# Fitting a nanobody to the general stress protein CsbD

The site on CsbD, a general stress protein from Myroides, poses a problem of mixed chemistry. Its helices and loops place greasy side chains, which favor burial, beside charged groups and exposed backbone, which need water or hydrogen-bond partners. A binder has to cover the first kind without stranding the second.

The target sequence, possibly one domain of the protein: MNNNQRLEVVKISNWDESSKKLKEQFSQLTDVDLKYEVGRENDLLNRLEKKMNKKRSEVIDLINKYEKQSKV

The starting nanobody: EVQLVESGGGLVQAGESLRLSCAASGSLSYILSIGWYRQPPGKQREGVAAIPSFIGITYAESVKGRFAISKANAKNTVYLQMNSLRPEDTAVYYCKVGDNDGDYWGQGTQVTVSS

Predicted starting complex, target first:
Amino acid sequence: MNNNQRLEVVKISNWDESSKKLKEQFSQLTDVDLKYEVGRENDLLNRLEKKMNKKRSEVIDLINKYEKQSKV
Amino acid sequence: EVQLVESGGGLVQAGESLRLSCAASGSLSYILSIGWYRQPPGKQREGVAAIPSFIGITYAESVKGRFAISKANAKNTVYLQMNSLRPEDTAVYYCKVGDNDGDYWGQGTQVTVSS
């Protein structure tokens, strides 16, 4: 599977679904807060930390949780 | 200290392909993302493709379906496969690793696509 120096399997983001779940759970989040742009990952996390009043590690844990859930 | 070395750039004709490589040296603990940016002549640097640590692969709209990012963690290397190249893809391409303390950039590799 991942032997013999194969490339790592990295899935394309399901951010549309994950951000929707975040918005449903945290009603203060807007579409602008959840806008993701390639290379602006730090800006996205900064906005979420502020709006959710959470530390970055907590925000990342929530995002990871919803990324897993969006694949039933 | 982290150093990033890009390779694979060059001069190609429109419609051709190139594969960029970015080899990282040093410790890469605390990675927010690793990916590729480009700076076209006379324009601002823009994101092309990234593998964030907290979501899956992301692409700029202009390269979706033509470019593919991948990585080999055992080699500390990230690749950008660029297919169906167009003159507007002409730029200096930079590898970047971002973490909470800041960004690490490569020196850049020139990609020139002639019509």

Residues are numbered sequentially along each chain, without an antibody numbering scheme. All structures and shifts in binding described here come from computation, not experiment. Each mutant is made from, and compared with, the running best, which is initially the starting nanobody.

## 1. S53G

Binder Ser53, in CDR2, only grazes target Asn64. What happens when S53G removes its side chain?

Result: The mutant ranks lower and cannot be placed reliably on the target. So faint a contact hardly explains this, but glycine may make the loop too flexible.

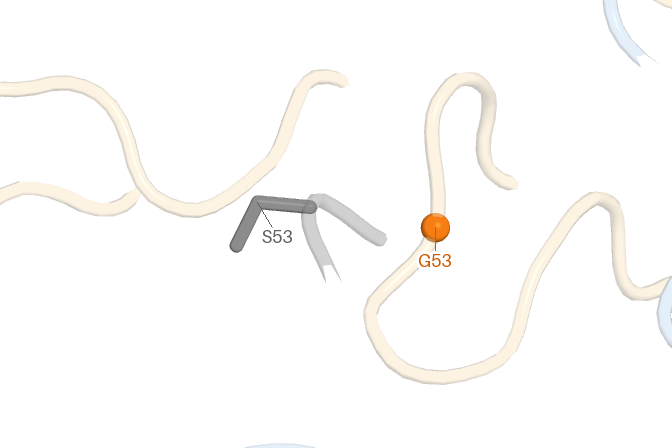
S53G laid onto the earlier pose, with no target residue near enough to draw; close-ups show old side chains in gray, new ones in orange and target residues in blue. Each close-up shows one of several predicted models, with close polar atoms joined by dashes; the text goes by what most predictions agree on, which may be fewer bonds.

## 2. P52M

Binder Pro52, in CDR2, rests against target Glu41. How does P52M, a long and flexible replacement, fare?

Result: The change is predicted to be deleterious, and the binding mode becomes uncertain. Proline's ring restricts the backbone and may hold CDR2 in shape.

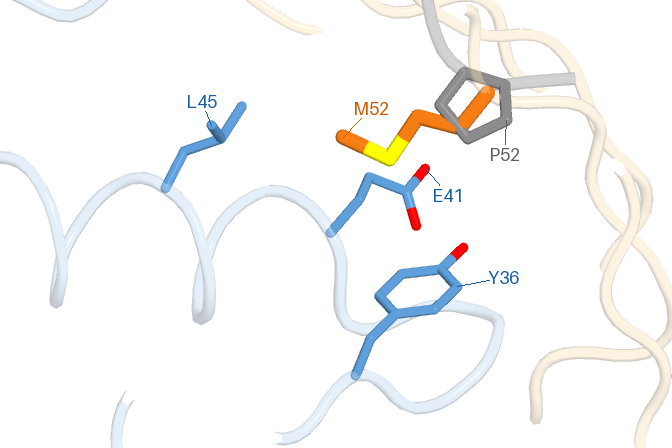
P52M with target Tyr36, Glu41 and Leu45.

## 3. S33H, F54N and G56Q

Binder Ser33, in CDR1, hydrogen-bonds to target Glu41. In CDR2, Phe54 lies against target Glu41, Leu44, Leu45, Ile60 and Ile63, while Gly56 skims target Lys11, Ile12, Ser13 and Glu67. What do S33H, F54N and G56Q do together?

Result: This mutant is predicted to bind worse, and no dependable pose emerges. A polar asparagine seems ill suited to that greasy patch, though any of the changes could be responsible.

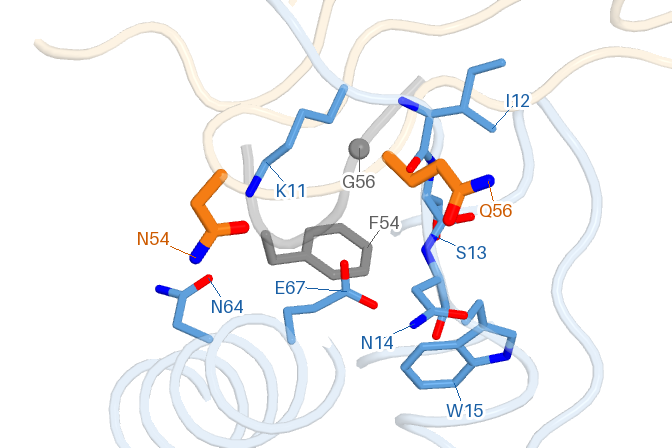
F54N and G56Q laid onto the earlier pose, near target Lys11 to Trp15, Asn64 and Glu67.

## 4. L32V, S33D and T58G

In CDR1, binder Leu32 touches target Asn42 and Ser33 bonds to target Glu41. In CDR2, Thr58 hydrogen-bonds to target Tyr36. What follows from L32V, S33D and T58G?

Result: The combination ranks lower, with its placement in doubt. Aspartate could repel target Glu41, and glycine lacks the hydroxyl that threonine offers, but these effects cannot be separated.

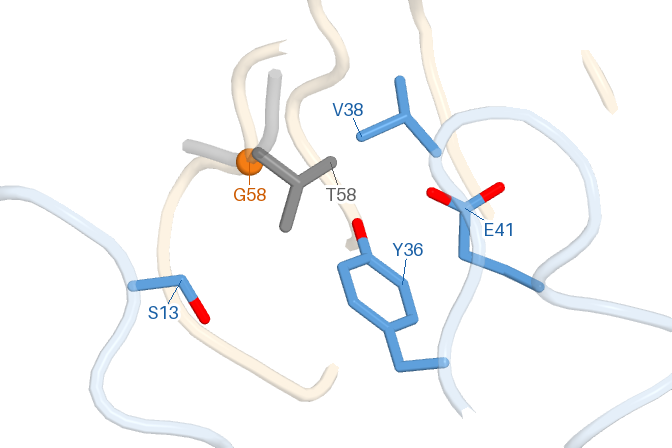
T58G with target Ser13, Tyr36, Val38 and Glu41.

## 5. G56S

Binder Gly56 makes only glancing contact with target Lys11, Ile12, Ser13 and Glu67. What is the effect of adding a small polar side chain with G56S?

Result: Predicted binding is worse, and the pose is unreliable. Glycine can adopt backbone angles that strain other residues, and this loop may rely on them.

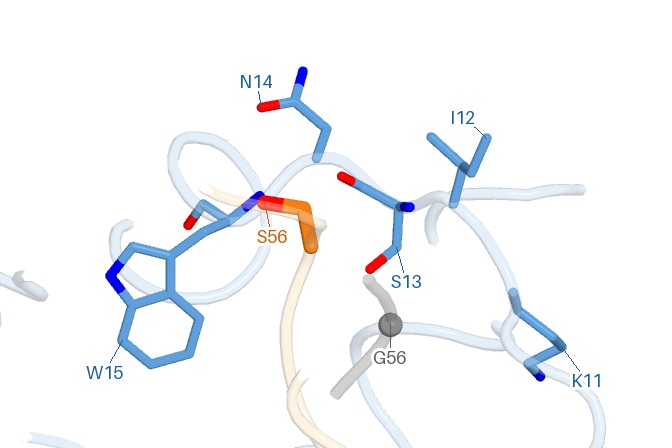
G56S beside target Lys11 to Trp15.

## 6. F54A

The ring of binder Phe54 spans target Glu41, Leu44, Leu45, Ile60 and Ile63. What happens when F54A trims it to a methyl group?

Result: The mutant ranks far lower and has no trustworthy pose. The ring probably anchors CDR2 on the target's helices, burying nonpolar surface that alanine cannot reach.

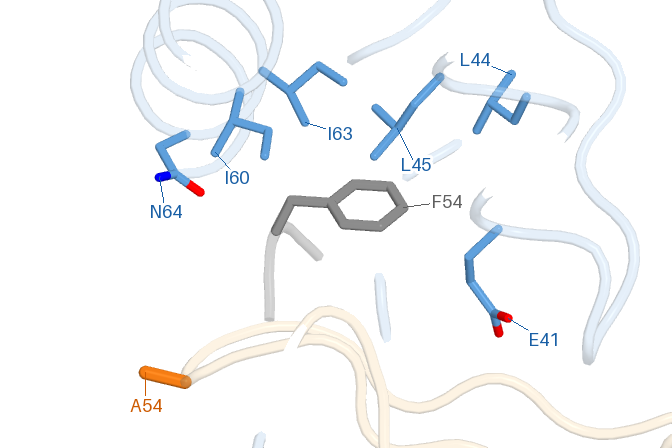
F54A laid onto the earlier pose, with target Glu41, Leu44, Leu45, Ile60, Ile63 and Asn64.

## 7. G56T

Binder Gly56 still sits lightly by target Lys11 to Ser13 and Glu67. How does G56T, with its branched side chain, compare?

Result: It is predicted to be deleterious, again without a clear binding mode. As with serine, a side chain here may strain or crowd the loop.

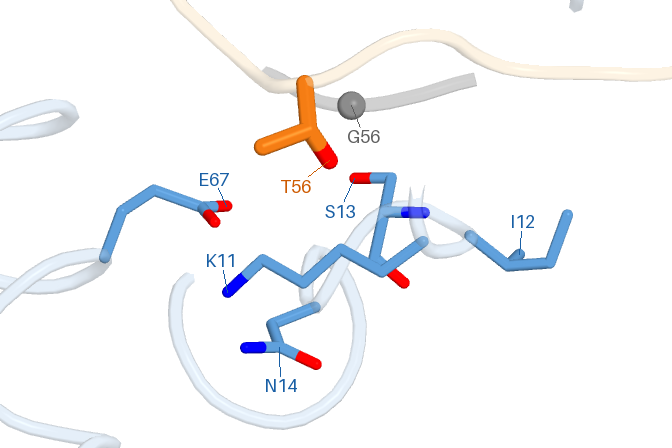
G56T with target Lys11 to Asn14 and Glu67.

## 8. I55M, G98A and D99T

Binder Ile55, in CDR2, contacts target Ser13, Trp15, Tyr36 and Glu67. Gly98 and Asp99, in CDR3, have no lasting target contact. What comes of I55M, G98A and D99T?

Result: The mutant ranks far higher and becomes the running best, carrying all three changes forward. Met55 keeps the old contacts except target Ser13, Thr99 makes a backbone hydrogen bond to target Asn42, and Ala98 has no steady partner. Binder Leu32 now reaches target Leu45, while Phe54 loses target Leu44 and Ile57 loses target Ile12.

Flexible methionine may settle well against the aromatic rings, and removing aspartate may ease the approach to the acidic target Glu41. No single change can be given the credit.

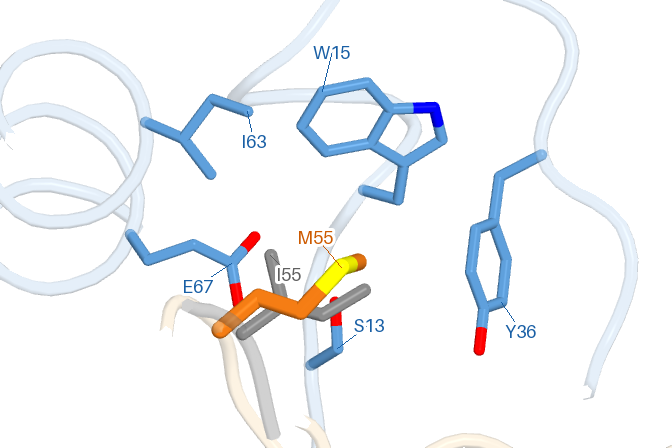
I55M with target Ser13, Trp15, Tyr36, Ile63 and Glu67.

## 9. S33Y, M55K and I57T

Binder Ser33 bonds to target Glu41, and Met55 meets target Trp15, Tyr36 and Glu67. Ile57, in CDR2, touches target Val10 and pairs its backbone with target Lys11 and Ser13. How do S33Y, M55K and I57T fare?

Result: The mutant is predicted to bind worse, and its pose shifts. Tyr33 covers target Val38, Gly39 and Glu41 without the hydrogen bond, Lys55 keeps only target Tyr36, and Thr57 disengages. Binder Tyr30 and Ile31 gain contacts, but Tyr37 leaves target Gly39 and Pro52 leaves target Glu41. The new packing apparently cannot replace the lost hydrogen bonds.

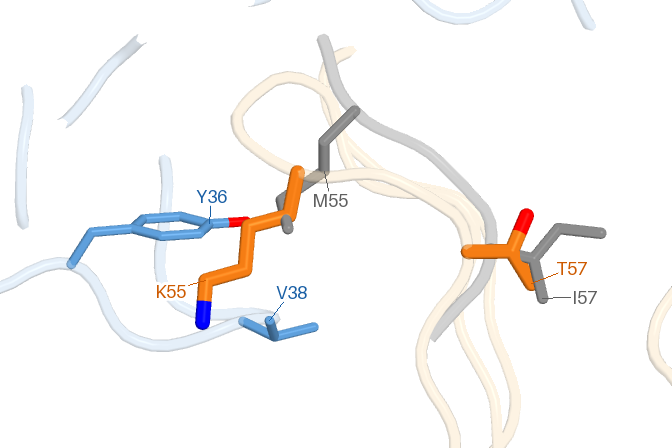
M55K and I57T near target Tyr36 and Val38, with the old binder laid onto the new pose.

## 10. A50R, F54V and Y59L

In CDR2, binder Ala50 brushes target Tyr36, Val38 and Glu41, Phe54 covers target Glu41, Leu45, Ile60 and Ile63, and Tyr59 touches target Ile12. What do A50R, F54V and Y59L do?

Result: Together they are predicted to be strongly deleterious, leaving no convincing pose. Valine may underfill the greasy patch and arginine may be too bulky, though neither is tested alone.

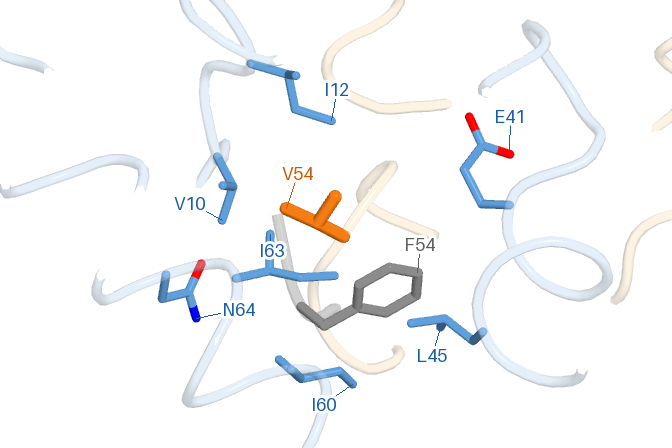
F54V with target Val10, Ile12, Glu41, Leu45, Ile60, Ile63 and Asn64.

## 11. L32V

Binder Leu32 now leans on target Leu45. What happens when L32V shortens it by a carbon?

Result: The mutant ranks higher and becomes the running best. Val32 lies against target Glu41 and Asn42 instead, so the compact side chain may fit this part of the helix more closely. The same change appears in mutant 4, on an earlier background, where its companions probably mask any benefit.

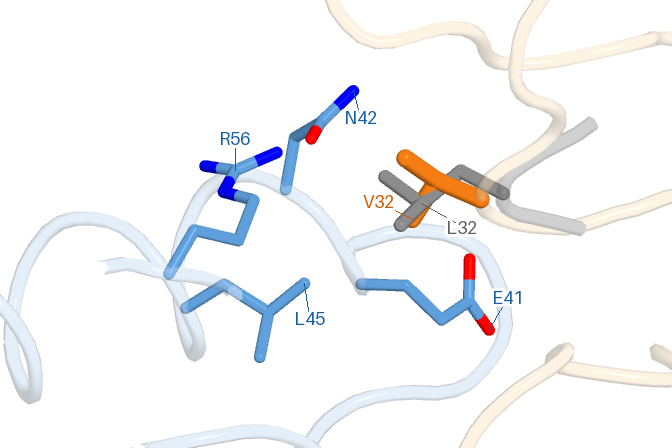
L32V with target Glu41, Asn42, Leu45 and Arg56.

## 12. G56Y, T99S and D103V

Binder Gly56 now makes a backbone hydrogen bond to target Glu67. In CDR3, Thr99 makes one to target Asn42, which Asp103 just grazes. What is the effect of G56Y, T99S and D103V?

Result: Predicted binding is much worse. Tyr56 keeps its bond and adds packing against target Lys11 to Ser13 and Glu67, but Ser99 and Val103 hold no steady contact. Binder Val32 loses target Glu41 and Asn42, and framework Lys71 loses its backbone pairing with target Glu8. Extra contact at one position seems not to offset loosening elsewhere.

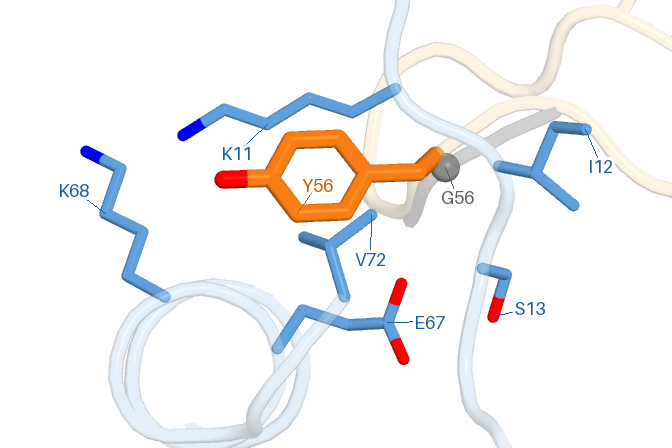
G56Y with target Lys11 to Ser13, Glu67, Lys68 and Val72.

## 13. Y30N, V32I and M55I

Binder Tyr30, in CDR1, has no stable target contact. Val32 touches target Glu41 and Asn42, and Met55 touches target Trp15, Tyr36 and Glu67. How do Y30N, V32I and M55I compare?

Result: The mutant ranks far lower. Asn30 stays unengaged and Ile32 turns to target Leu45. Ile55 regains target Ser13 and Phe54 regains target Leu44, but binder Thr99 loses its bond to target Asn42. Much of the earlier arrangement returns, suggesting that Val32, Met55 or both help seat the loops.

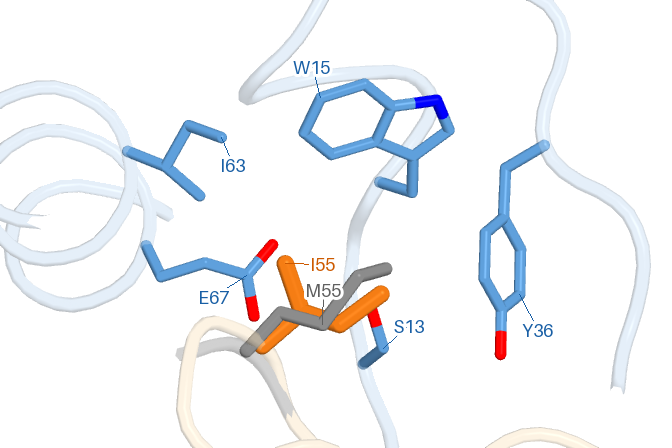
M55I with target Ser13, Trp15, Tyr36, Ile63 and Glu67.

## 14. S33K, I57F and Y59S

Binder Ser33 bonds to target Glu41, Ile57 touches target Val10 and pairs with the backbone of target Lys11 and Ser13, and Tyr59 meets target Ile12. What follows from S33K, I57F and Y59S?

Result: The set is predicted to be highly deleterious, with no reliable placement. Lysine complements glutamate's charge but may be too long here. The other changes could equally disturb the fit along the target loop.

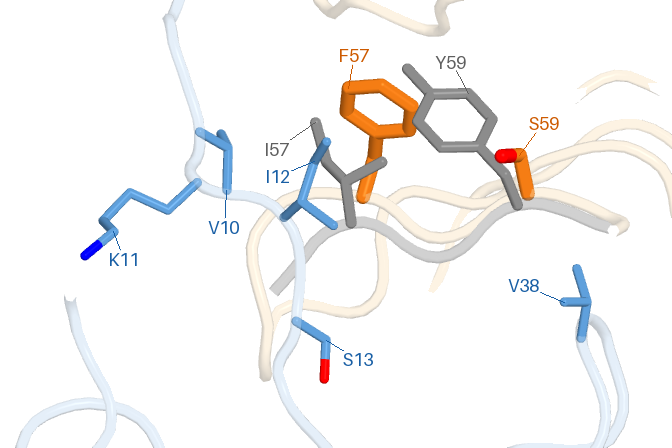
I57F and Y59S laid onto the earlier pose, beside target Val10 to Ser13 and Val38.

## 15. P52I

Binder Pro52 still rests on target Glu41. What does the branched, nonpolar P52I do?

Result: The mutant is predicted to bind far worse, and the pose moves. Ile52 touches target Tyr36 and Glu41. Binder Phe54 trades target Glu41 for Trp15 and Leu44, Asp103 bonds to target Asn42, and Val32 loses its contacts. As with methionine, losing proline's compact, rigid ring probably alters how CDR2 sits.

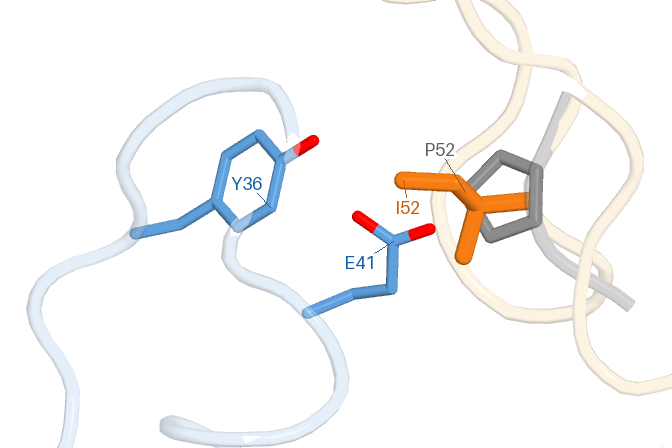
P52I with target Tyr36 and Glu41.

## 16. F54L

Binder Phe54 covers target Glu41, Leu45, Ile60 and Ile63. How does F54L, still greasy but no longer aromatic, fare?

Result: It ranks far lower, and its position on the target is uncertain. Taken with alanine, this suggests that the patch needs the ring's size and flat shape as well as its greasiness.

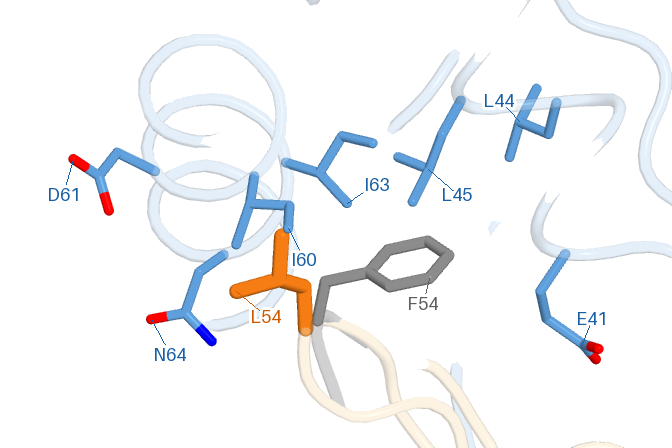
F54L laid onto the earlier pose, with target Glu41, Leu44, Leu45, Ile60, Ile63 and Asn64.

## 17. K96T

Binder Lys96, at the base of CDR3, hydrogen-bonds to the backbone of target Gly39. What happens with the shorter, uncharged K96T?

Result: The change is predicted to be beneficial and joins the running best. Thr96 has no steady target contact, so the contacts do not explain the gain. Perhaps confining a long, charged lysine costs more than its bond returns.

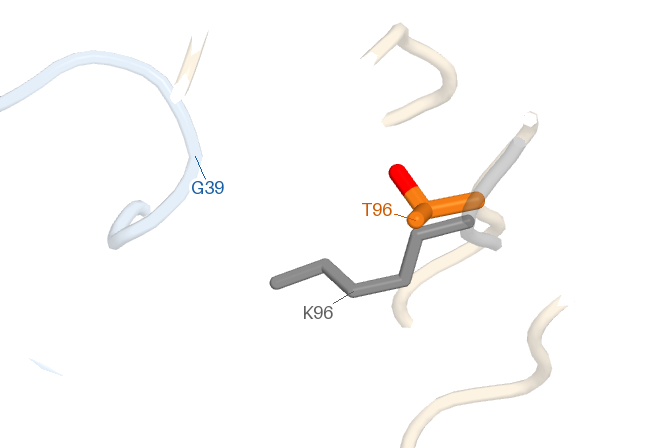
K96T with target Gly39.

## 18. A50I

Binder Ala50 lightly touches target Tyr36, Val38 and Glu41. What comes of enlarging it with A50I?

Result: The mutant is predicted to bind much worse, although Ile50 presses against target Val38, Gly39 and Glu41. The added bulk may crowd this spot or shield polar groups from water.

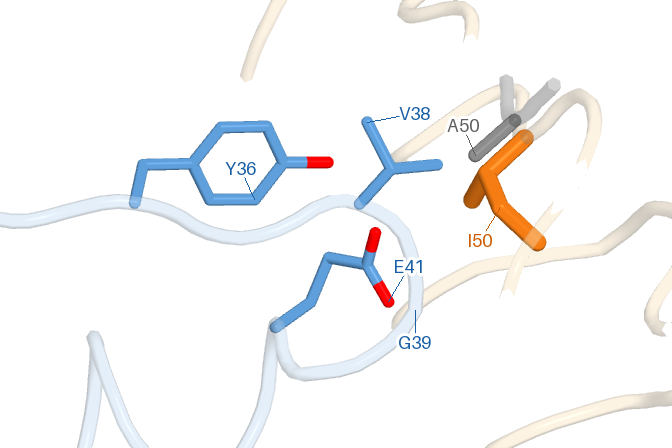
A50I with target Tyr36, Val38, Gly39 and Glu41.

## What this target wants from a binder

The best design overall is mutant 17, which carries L32V, I55M, K96T, G98A and D99T. It ranks far higher than the start, and its interface is predicted with confidence.

Its sequence: EVQLVESGGGLVQAGESLRLSCAASGSLSYIVSIGWYRQPPGKQREGVAAIPSFMGITYAESVKGRFAISKANAKNTVYLQMNSLRPEDTAVYYCTVATNDGDYWGQGTQVTVSS

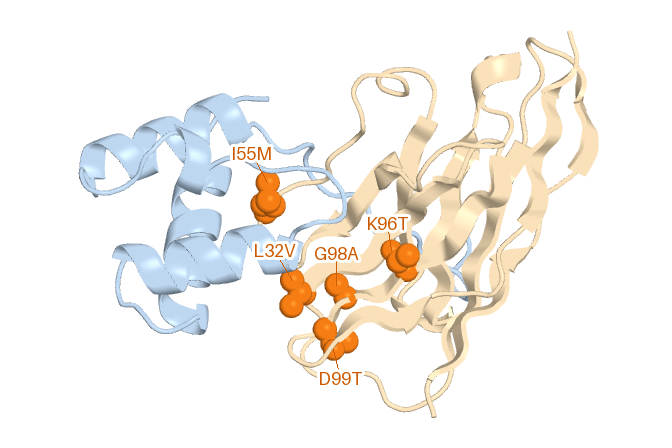
The final complex, with the target in pale blue, the binder in pale orange and side chains that differ from the start as orange spheres.

The predictions favor an interface built around CDR2. Binder Phe54 supplies an aromatic ring for target Leu45, Ile60 and Ile63, while Pro52, Ser53 and Gly56 appear to preserve the loop's shape. Binder Ile57 pairs with the backbone of target Lys11 and Ser13 and joins Tyr59 in covering target Ile12, and Thr58 offers a hydroxyl to target Tyr36. Binder Met55, against target Trp15 and Tyr36, is favored together with Ala98 and Thr99.

Around target Glu41 and Asn42, the predictions favor small binder side chains: Val32, Ala50 and the hydrogen-bonding Ser33, although Ser33 is only ever replaced in combinations. Threonine is preferred to lysine at binder position 96. Further hydrogen bonds join binder Tyr37 to target Gly39, Thr99 to target Asn42, Asn100 to target Arg56, and Lys71 and Asn73 to target Glu8, with Lys71 also forming a salt bridge.

The predictions argue against shrinking binder Phe54, replacing Pro52, giving Gly56 a side chain or adding bulk at Ala50. They also discourage chasing contacts for their own sake, since a mutant can gain packing and rank lower, or give up a hydrogen bond and rank higher.